Swapping side chains on a minibinder against an AcrR-family transcriptional regulator

The most distinctive feature of this site is a single tyrosine on a target helix, an aromatic patch with acidic residues on the surface around it. The target is a DNA-binding transcriptional regulator of the AcrR family from Actinomycetes, and the binder is an 80-residue helical minibinder. The structures and the verdicts on binding are all computed; none of them is a laboratory result.

Target sequence: MLRFTMTAVNRGTRSDRAKATRRRIVESAYGLFCELGYPATTMDAIAEAAGVAVQTVYYVFRTKAQLLRDVVEFAAAGEHDPPPVMSRPWMAQALAEESGARALAIVVEHGVDIYARVAPLRPAVQVATAQDPEIDAYWRAVTAGRRAGMERLIEHLAHHDQLAPGLTPQRAADILVVVNSHETFLGLTQECGWSVAEFKAWLYRTLCLQLLSDPEFDRPLIRDRAT
Starting binder sequence: MERSFEEFLRVFAKIRRIMRRYAGDPEGERRLIRRLRRRAPPEVRRRVRRIMRKYSGRLAPFMALYVHLPNFPDDLDDVL

That tyrosine is the target's Y30. The acids around the site include E27, E35, D44 and E48, while R23 and R117 add positive charge and F74 a second aromatic ring. In the starting design, the binder's first helix lays F5, F8, L9 and F12 against Y30, and its fourth helix covers other parts of the site. Charged binder residues pair with target residues of opposite charge: E2 with R23, E6 with R117, and R16 with E35. The starting design is the first incumbent, the design each trial must beat.

Trial 1 makes two swaps, R16Y in helix 1 and Y55R in a loop. Together they are predicted to impair binding, so the incumbent stays. In the incumbent, R16 forms a salt bridge with the target's E35, and Y55 rests against E48. The model does not settle on a placement for the variant, so its new contacts can't be read. A likely factor is that tyrosine has no positive charge to offer E35.

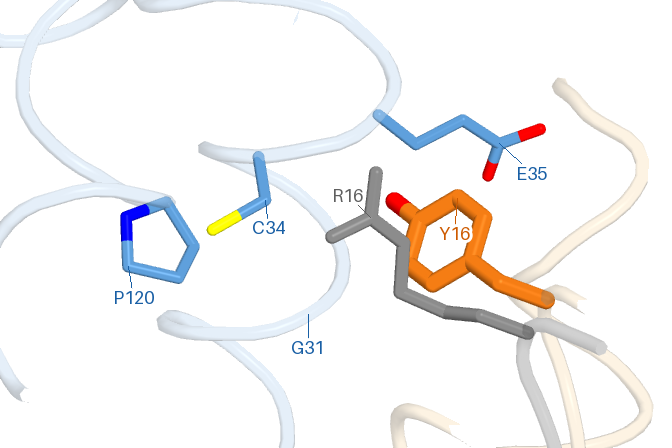
R16Y beside the target's G31, C34, E35 and P120, with the old side chain gray, the new one orange and the target's residues blue. The close-ups each come from a single predicted structure, whose polar contacts are dashed; the discussion ignores those that don't recur across predictions.

Trial 2 combines L59A and Y66F, both in helix 4. The pair is predicted to boost binding by a large margin, and both swaps carry forward. L59 touched the target's G31 and L32; the smaller A59 sits against E35 instead. Y66 touched E27, whereas F66 holds no lasting contact. Elsewhere, R3 gains a salt bridge with E27, F5 reaches R117 and F8 reaches F74, while F5 leaves E79 and H80. The contacts don't show which swap matters.

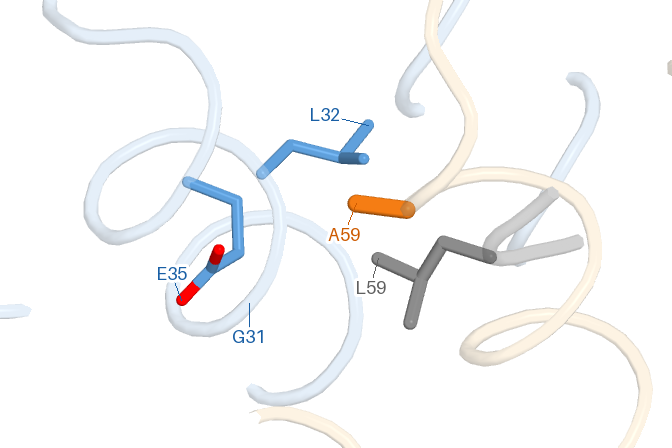
L59A beside the target's G31, L32 and E35.

Trial 3 tests F8I, M19W and R47I. Binding is predicted to diminish greatly, and the incumbent stays. F8 lies against the target's E27, Y30 and F74, M19 against E35, and R47 against G51. No reliable placement emerges for the variant. Isoleucine is smaller than phenylalanine and lacks its ring, which may cost contact with Y30 and F74, but three swaps at once leave the blame unassigned.

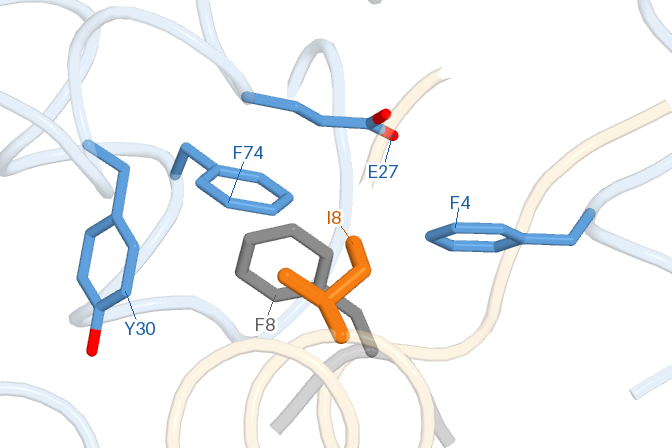
F8I beside the target's E27, Y30 and F74, with the neighboring F4.

Trial 4 pairs Y55M with M63V, and the result is predicted to impair binding; neither swap is kept. Y55 hydrogen-bonds to the backbone of the target's D44 and touches A45 and E48. M55 keeps the two touches but loses the hydrogen bond, a plausible cost of giving up a polar hydroxyl. M63 moves from S28 and G31 to L32, E48 and A49 as V63. The whole pose shifts, and R16 and A59 both lose their packing against E35.

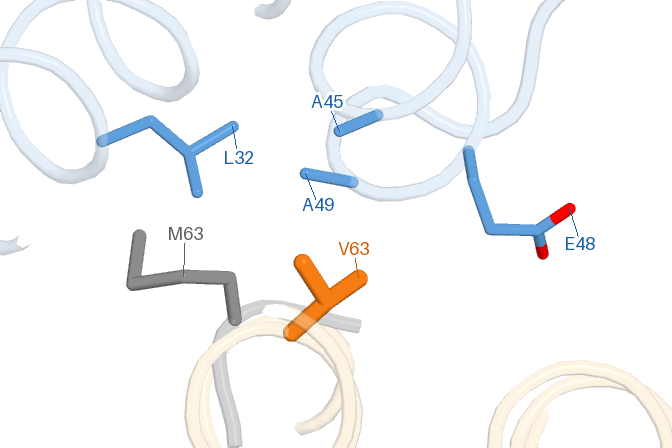
M63V beside the target's L32, A45, E48 and A49, with the old binder laid onto the new pose.

Trial 5 brings in E2Q, R3K and R50A. It is predicted to impair binding severely, so the incumbent stands. Each original residue forms a salt bridge: E2 with the target's R23, R3 with E27, and R50 with E48. Q2 and K3 only graze their partners, and A50 reaches nothing, although K54 picks up a salt bridge with E48. Removing charge probably hurts at positions 2 and 50. Lysine keeps its charge, so charge alone can't explain the weaker contact at position 3.

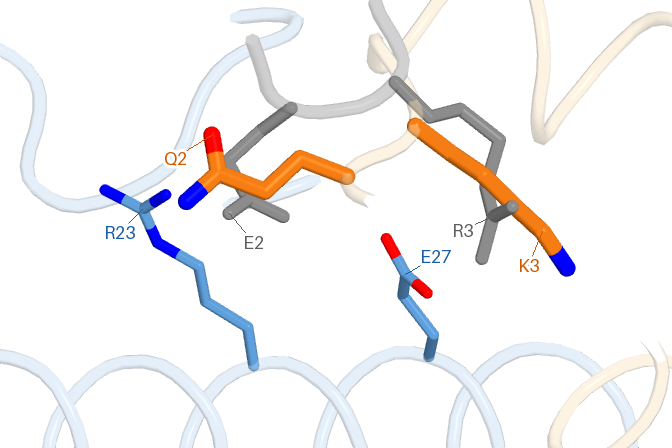
E2Q and R3K beside the target's R23 and E27.

Trial 6 makes the swaps M19R and E43M. The model expects much weaker binding, and the incumbent is unchanged. M19 rests against the target's E35, and R19 forms a salt bridge with that same acid. Position 43 has no lasting contact before or after. R58 gains a touch on L36, while Y55 loses E48. On paper the new charge pair looks favorable, so the contacts don't explain the drop.

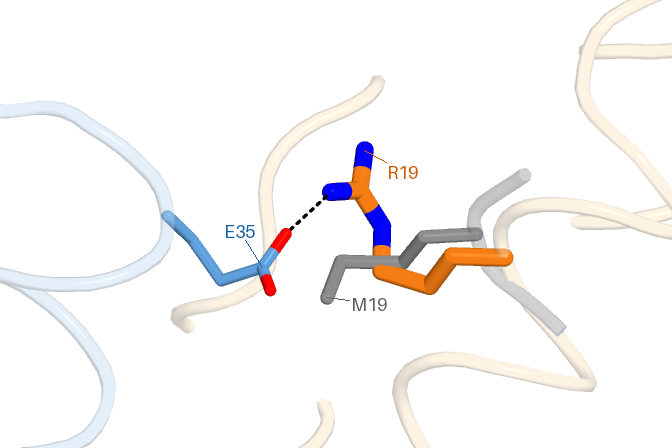
M19R beside the target's E35.

Trial 7 joins F8W, F12Y and I51N. Predicted binding falls far below the incumbent's, and all three swaps are dropped. F8 touches the target's E27, Y30 and F74; F12 covers Y30, G31, C34 and E35; I51 rests against E48. The model finds no dependable placement for the variant. Tryptophan is bulkier than phenylalanine and may not fit the space F8 fills, but the trial can't separate the three effects.

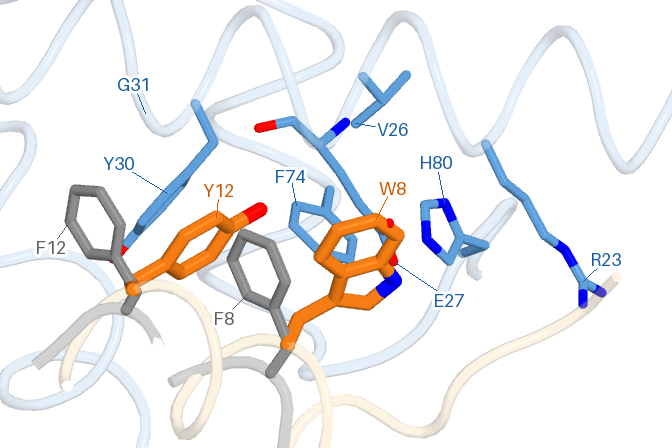
F8W and F12Y near the target's E27, Y30, G31 and F74, with the variant laid onto the earlier design's pose.

Trial 8 tries E2Y with F5Y. This pair is predicted to diminish binding greatly, leaving the incumbent in place. Y2 still touches the target's R23 but has no negative charge, so the salt bridge is gone, which may account for part of the loss. Y5 keeps all the contacts of F5, namely F74, A75, G78 and R117. The contact list therefore gives no clear case against Y5.

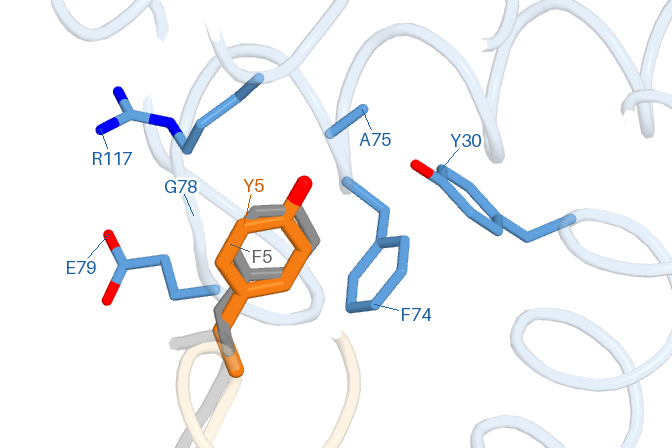
F5Y beside the target's Y30, F74, A75, G78, E79 and R117.

Trial 9 changes three helix 1 positions with L9A, R16T and M19L. The set is predicted to impair binding, and the incumbent holds. L9 touches the target's Y30 and R117, but the much smaller A9 reaches neither. R16 loses its salt bridge with E35, as threonine is uncharged, and L19 only brushes that acid. The pose shifts: R47 gains hydrogen bonds to the backbone of E48 and A49, while R3 loses its salt bridge with E27. Lost size and charge are the likeliest causes.

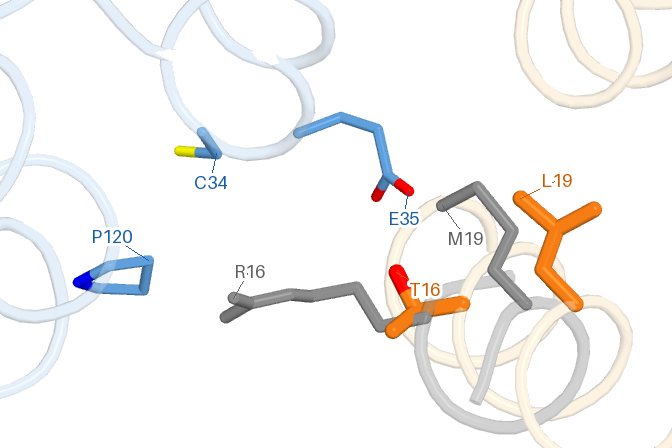
R16T and M19L beside the target's C34, E35 and P120.

Trial 10 couples F5Y with G57E. Binding is predicted to be far weaker, so neither swap is carried forward. F5 touches the target's F74, A75, G78 and R117, while G57 has no lasting contact. The variant's placement is unsettled, so nothing can be said about its new contacts. Tyrosine's hydroxyl may suit the setting of F74 and A75 poorly, but G57E also adds a negative charge, and the two effects can't be told apart.

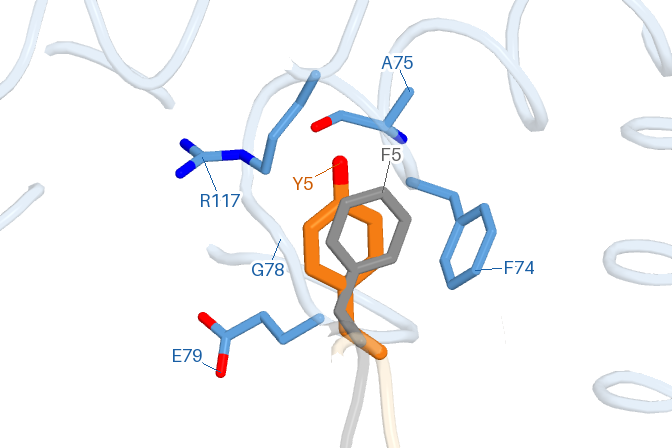
F5Y near the target's F74, A75, G78, E79 and R117, with the variant laid onto the earlier design's pose.

Trial 11 places A59K, M63R and H68L in helix 4. The combination is predicted to impair binding by a wide margin, and the incumbent remains. A59 touches the target's E35, but K59 makes no steady contact. M63 leaves S28 and G31, and R63 merely skims A45. H68 touches R24 and hydrogen-bonds to the backbone of A49 and A50; L68 does neither. The pose shifts as well. Leucine's nonpolar side chain can't replace those hydrogen bonds, a probable part of the loss.

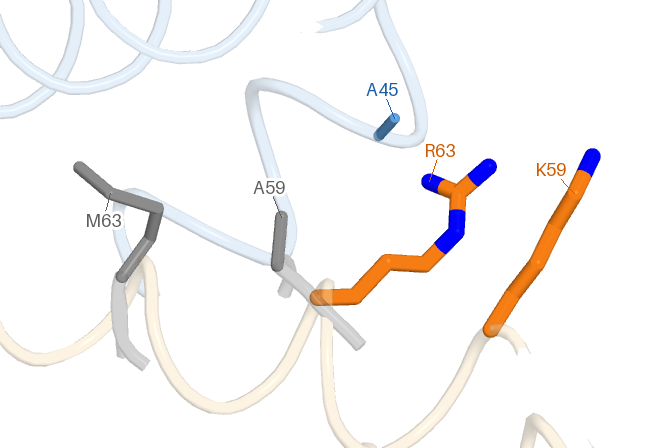
M63R and A59K near the target's A45, with the old binder laid onto the new pose.

Trial 12 makes the swaps F5V, A60V and A64W. A large loss of binding is predicted, and the incumbent is kept. V5 still touches the target's F74 and G78 but gives up A75 and R117 for E79 and H80. A60's faint contacts with L32 and A49 vanish, as does A64's contact with A49. The pose shifts, and R3 loses its salt bridge with E27. Valine's smaller, ringless side chain may fill the space near F74 less well.

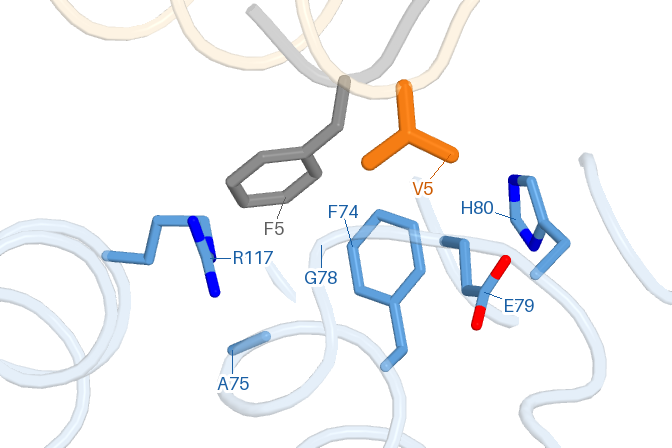
F5V beside the target's F74, A75, G78, E79, H80 and R117.

Trial 13 introduces P42G, K54R and P70V. Together they are predicted to improve binding, and all three join the incumbent. Positions 42 and 70 have no lasting target contact before or after. K54 had none either, but R54 forms a salt bridge with the target's E48, a natural match of charges. In a shifted pose, R47 hydrogen-bonds to the backbone of E48 and A49, and R58 forms a salt bridge with E35. The gain can't be pinned on one swap.

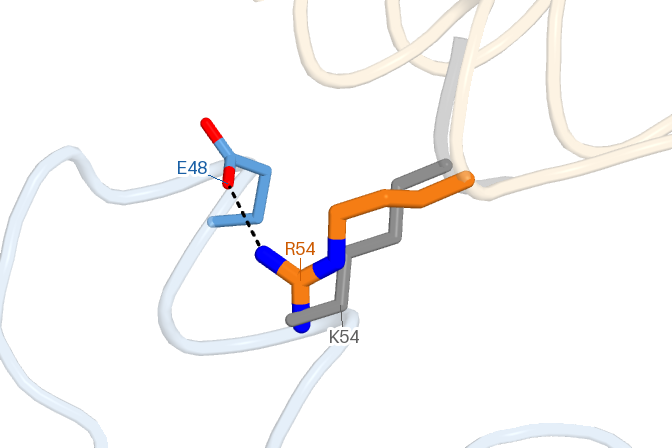
K54R beside the target's E48.

Trial 14 applies E29Q, R54K and F66Y to that new incumbent. The model predicts a further improvement in binding, so these swaps are adopted, returning positions 54 and 66 to their starting residues. K54 forms a salt bridge with the target's D44 in place of E48. Y66 keeps S28 and A49, drops E27, and hydrogen-bonds to the backbone of S28, which its added hydroxyl makes possible. Y55 gains a hydrogen bond to D44. Position 29 touches nothing steadily in either form.

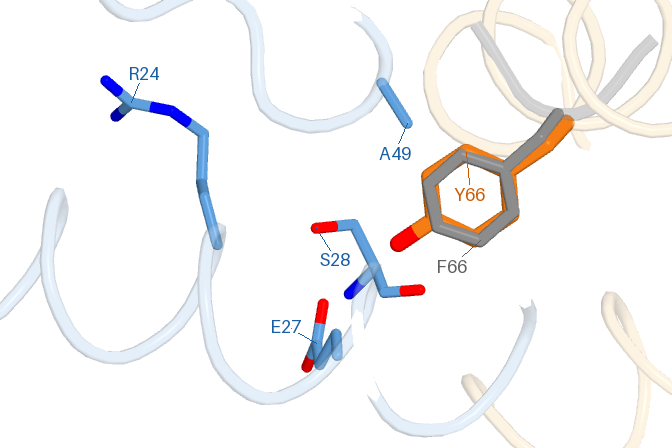
F66Y beside the target's R24, E27, S28 and A49.

Trial 15 pairs F12M with R47H. Predicted binding is about level with the incumbent's, which stays. F12 touches the target's Y30, G31 and C34, while M12 keeps only Y30. H47 retains the hydrogen bond to the backbone of E48, loses the one to A49, and adds a hydrogen bond to the E48 side chain. Lost and gained contacts may roughly cancel.

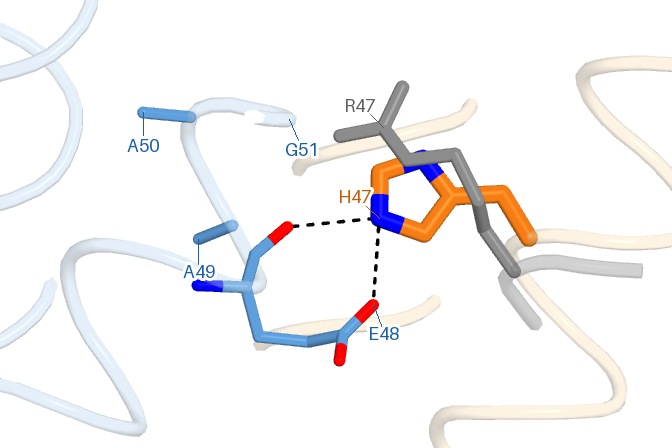
R47H beside the target's E48, A49, A50 and G51.

Trial 16 sets P26E, Y55P and A60V together. They are predicted to diminish binding greatly, so the incumbent is untouched. Y55 hydrogen-bonds to the target's D44 and touches A45 and E48; P55 does none of this, and K54 loses its salt bridge with D44. Positions 26 and 60 show no lasting contact in either form. Proline has no hydroxyl or aromatic ring to replace tyrosine's, which probably contributes.

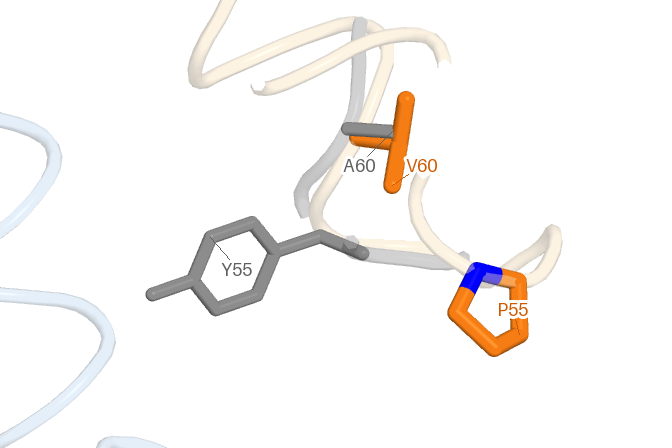
Y55P and A60V, with the old binder laid onto the new pose and no target residue close enough to be drawn.

Trial 17 tests K54R and F62Y. The prediction is essentially unchanged, and the incumbent stays. R54 pairs with the target's E48 where K54 paired with D44, and Y62 touches the same G31, L32 and E35 as F62. Y55 loses its hydrogen bond to D44. Either basic residue finds an acid here, which may be why so little changes.

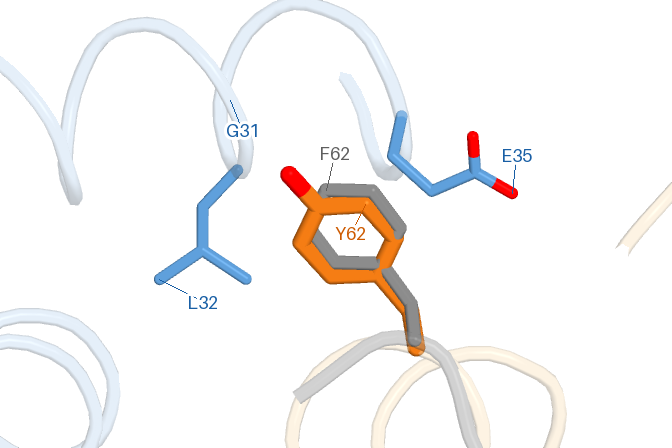
F62Y beside the target's G31, L32 and E35.

The overall best is the design from trial 14, predicted to bind far better than the start. It differs from the start by E29Q, P42G, L59A and P70V.

Final binder sequence: MERSFEEFLRVFAKIRRIMRRYAGDPEGQRRLIRRLRRRAPGEVRRRVRRIMRKYSGRAAPFMALYVHLVNFPDDLDDVL

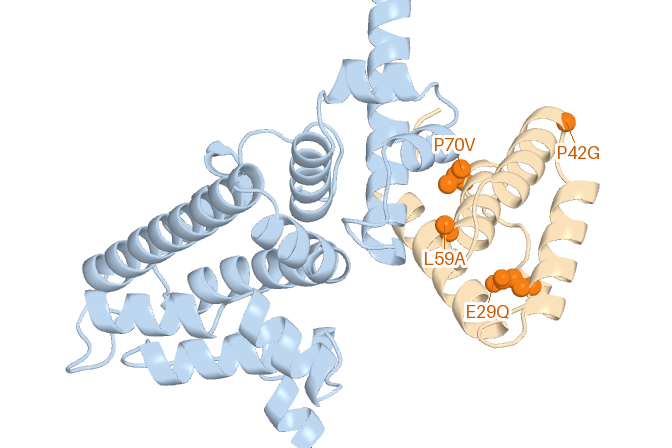
The whole final complex, with the target pale blue, the binder pale orange and the side chains that differ from the start shown as orange spheres.

What does this target want from a binder? Around Y30 and F74, the predictions favor phenylalanine at positions 5 and 8: every replacement tried there belongs to a losing combination. L9 also looks useful. Position 12 may be more forgiving, since methionine came through in a neutral pair.

Around the charges, the predictions favor an acid at position 2 for R23, and arginine at 3, 16 and 50 for E27, E35 and E48. Position 54 accepts lysine or arginine, with D44 and E48 both in reach. Position 47 seems to suit a side chain that can hydrogen-bond near E48. Tyrosine is favored at 55, where arginine, methionine and proline all sit in losing sets.

On helix 4, small alanine at 59 appears in a winning pair, methionine is the safer choice at 63, and phenylalanine or tyrosine serves at 62. Position 66 stays open, because both of those residues appear in gains. The swaps at 29, 42 and 70 came with gains but touch nothing steadily, so their roles are unknown.

The predictions advise against stripping charge from the salt bridges, shrinking or enlarging F8, or replacing H68 with a nonpolar residue. They also warn against trusting a new salt bridge by itself, as M19R shows. Most of these swaps were tested in company, so each lesson is a lead to test singly.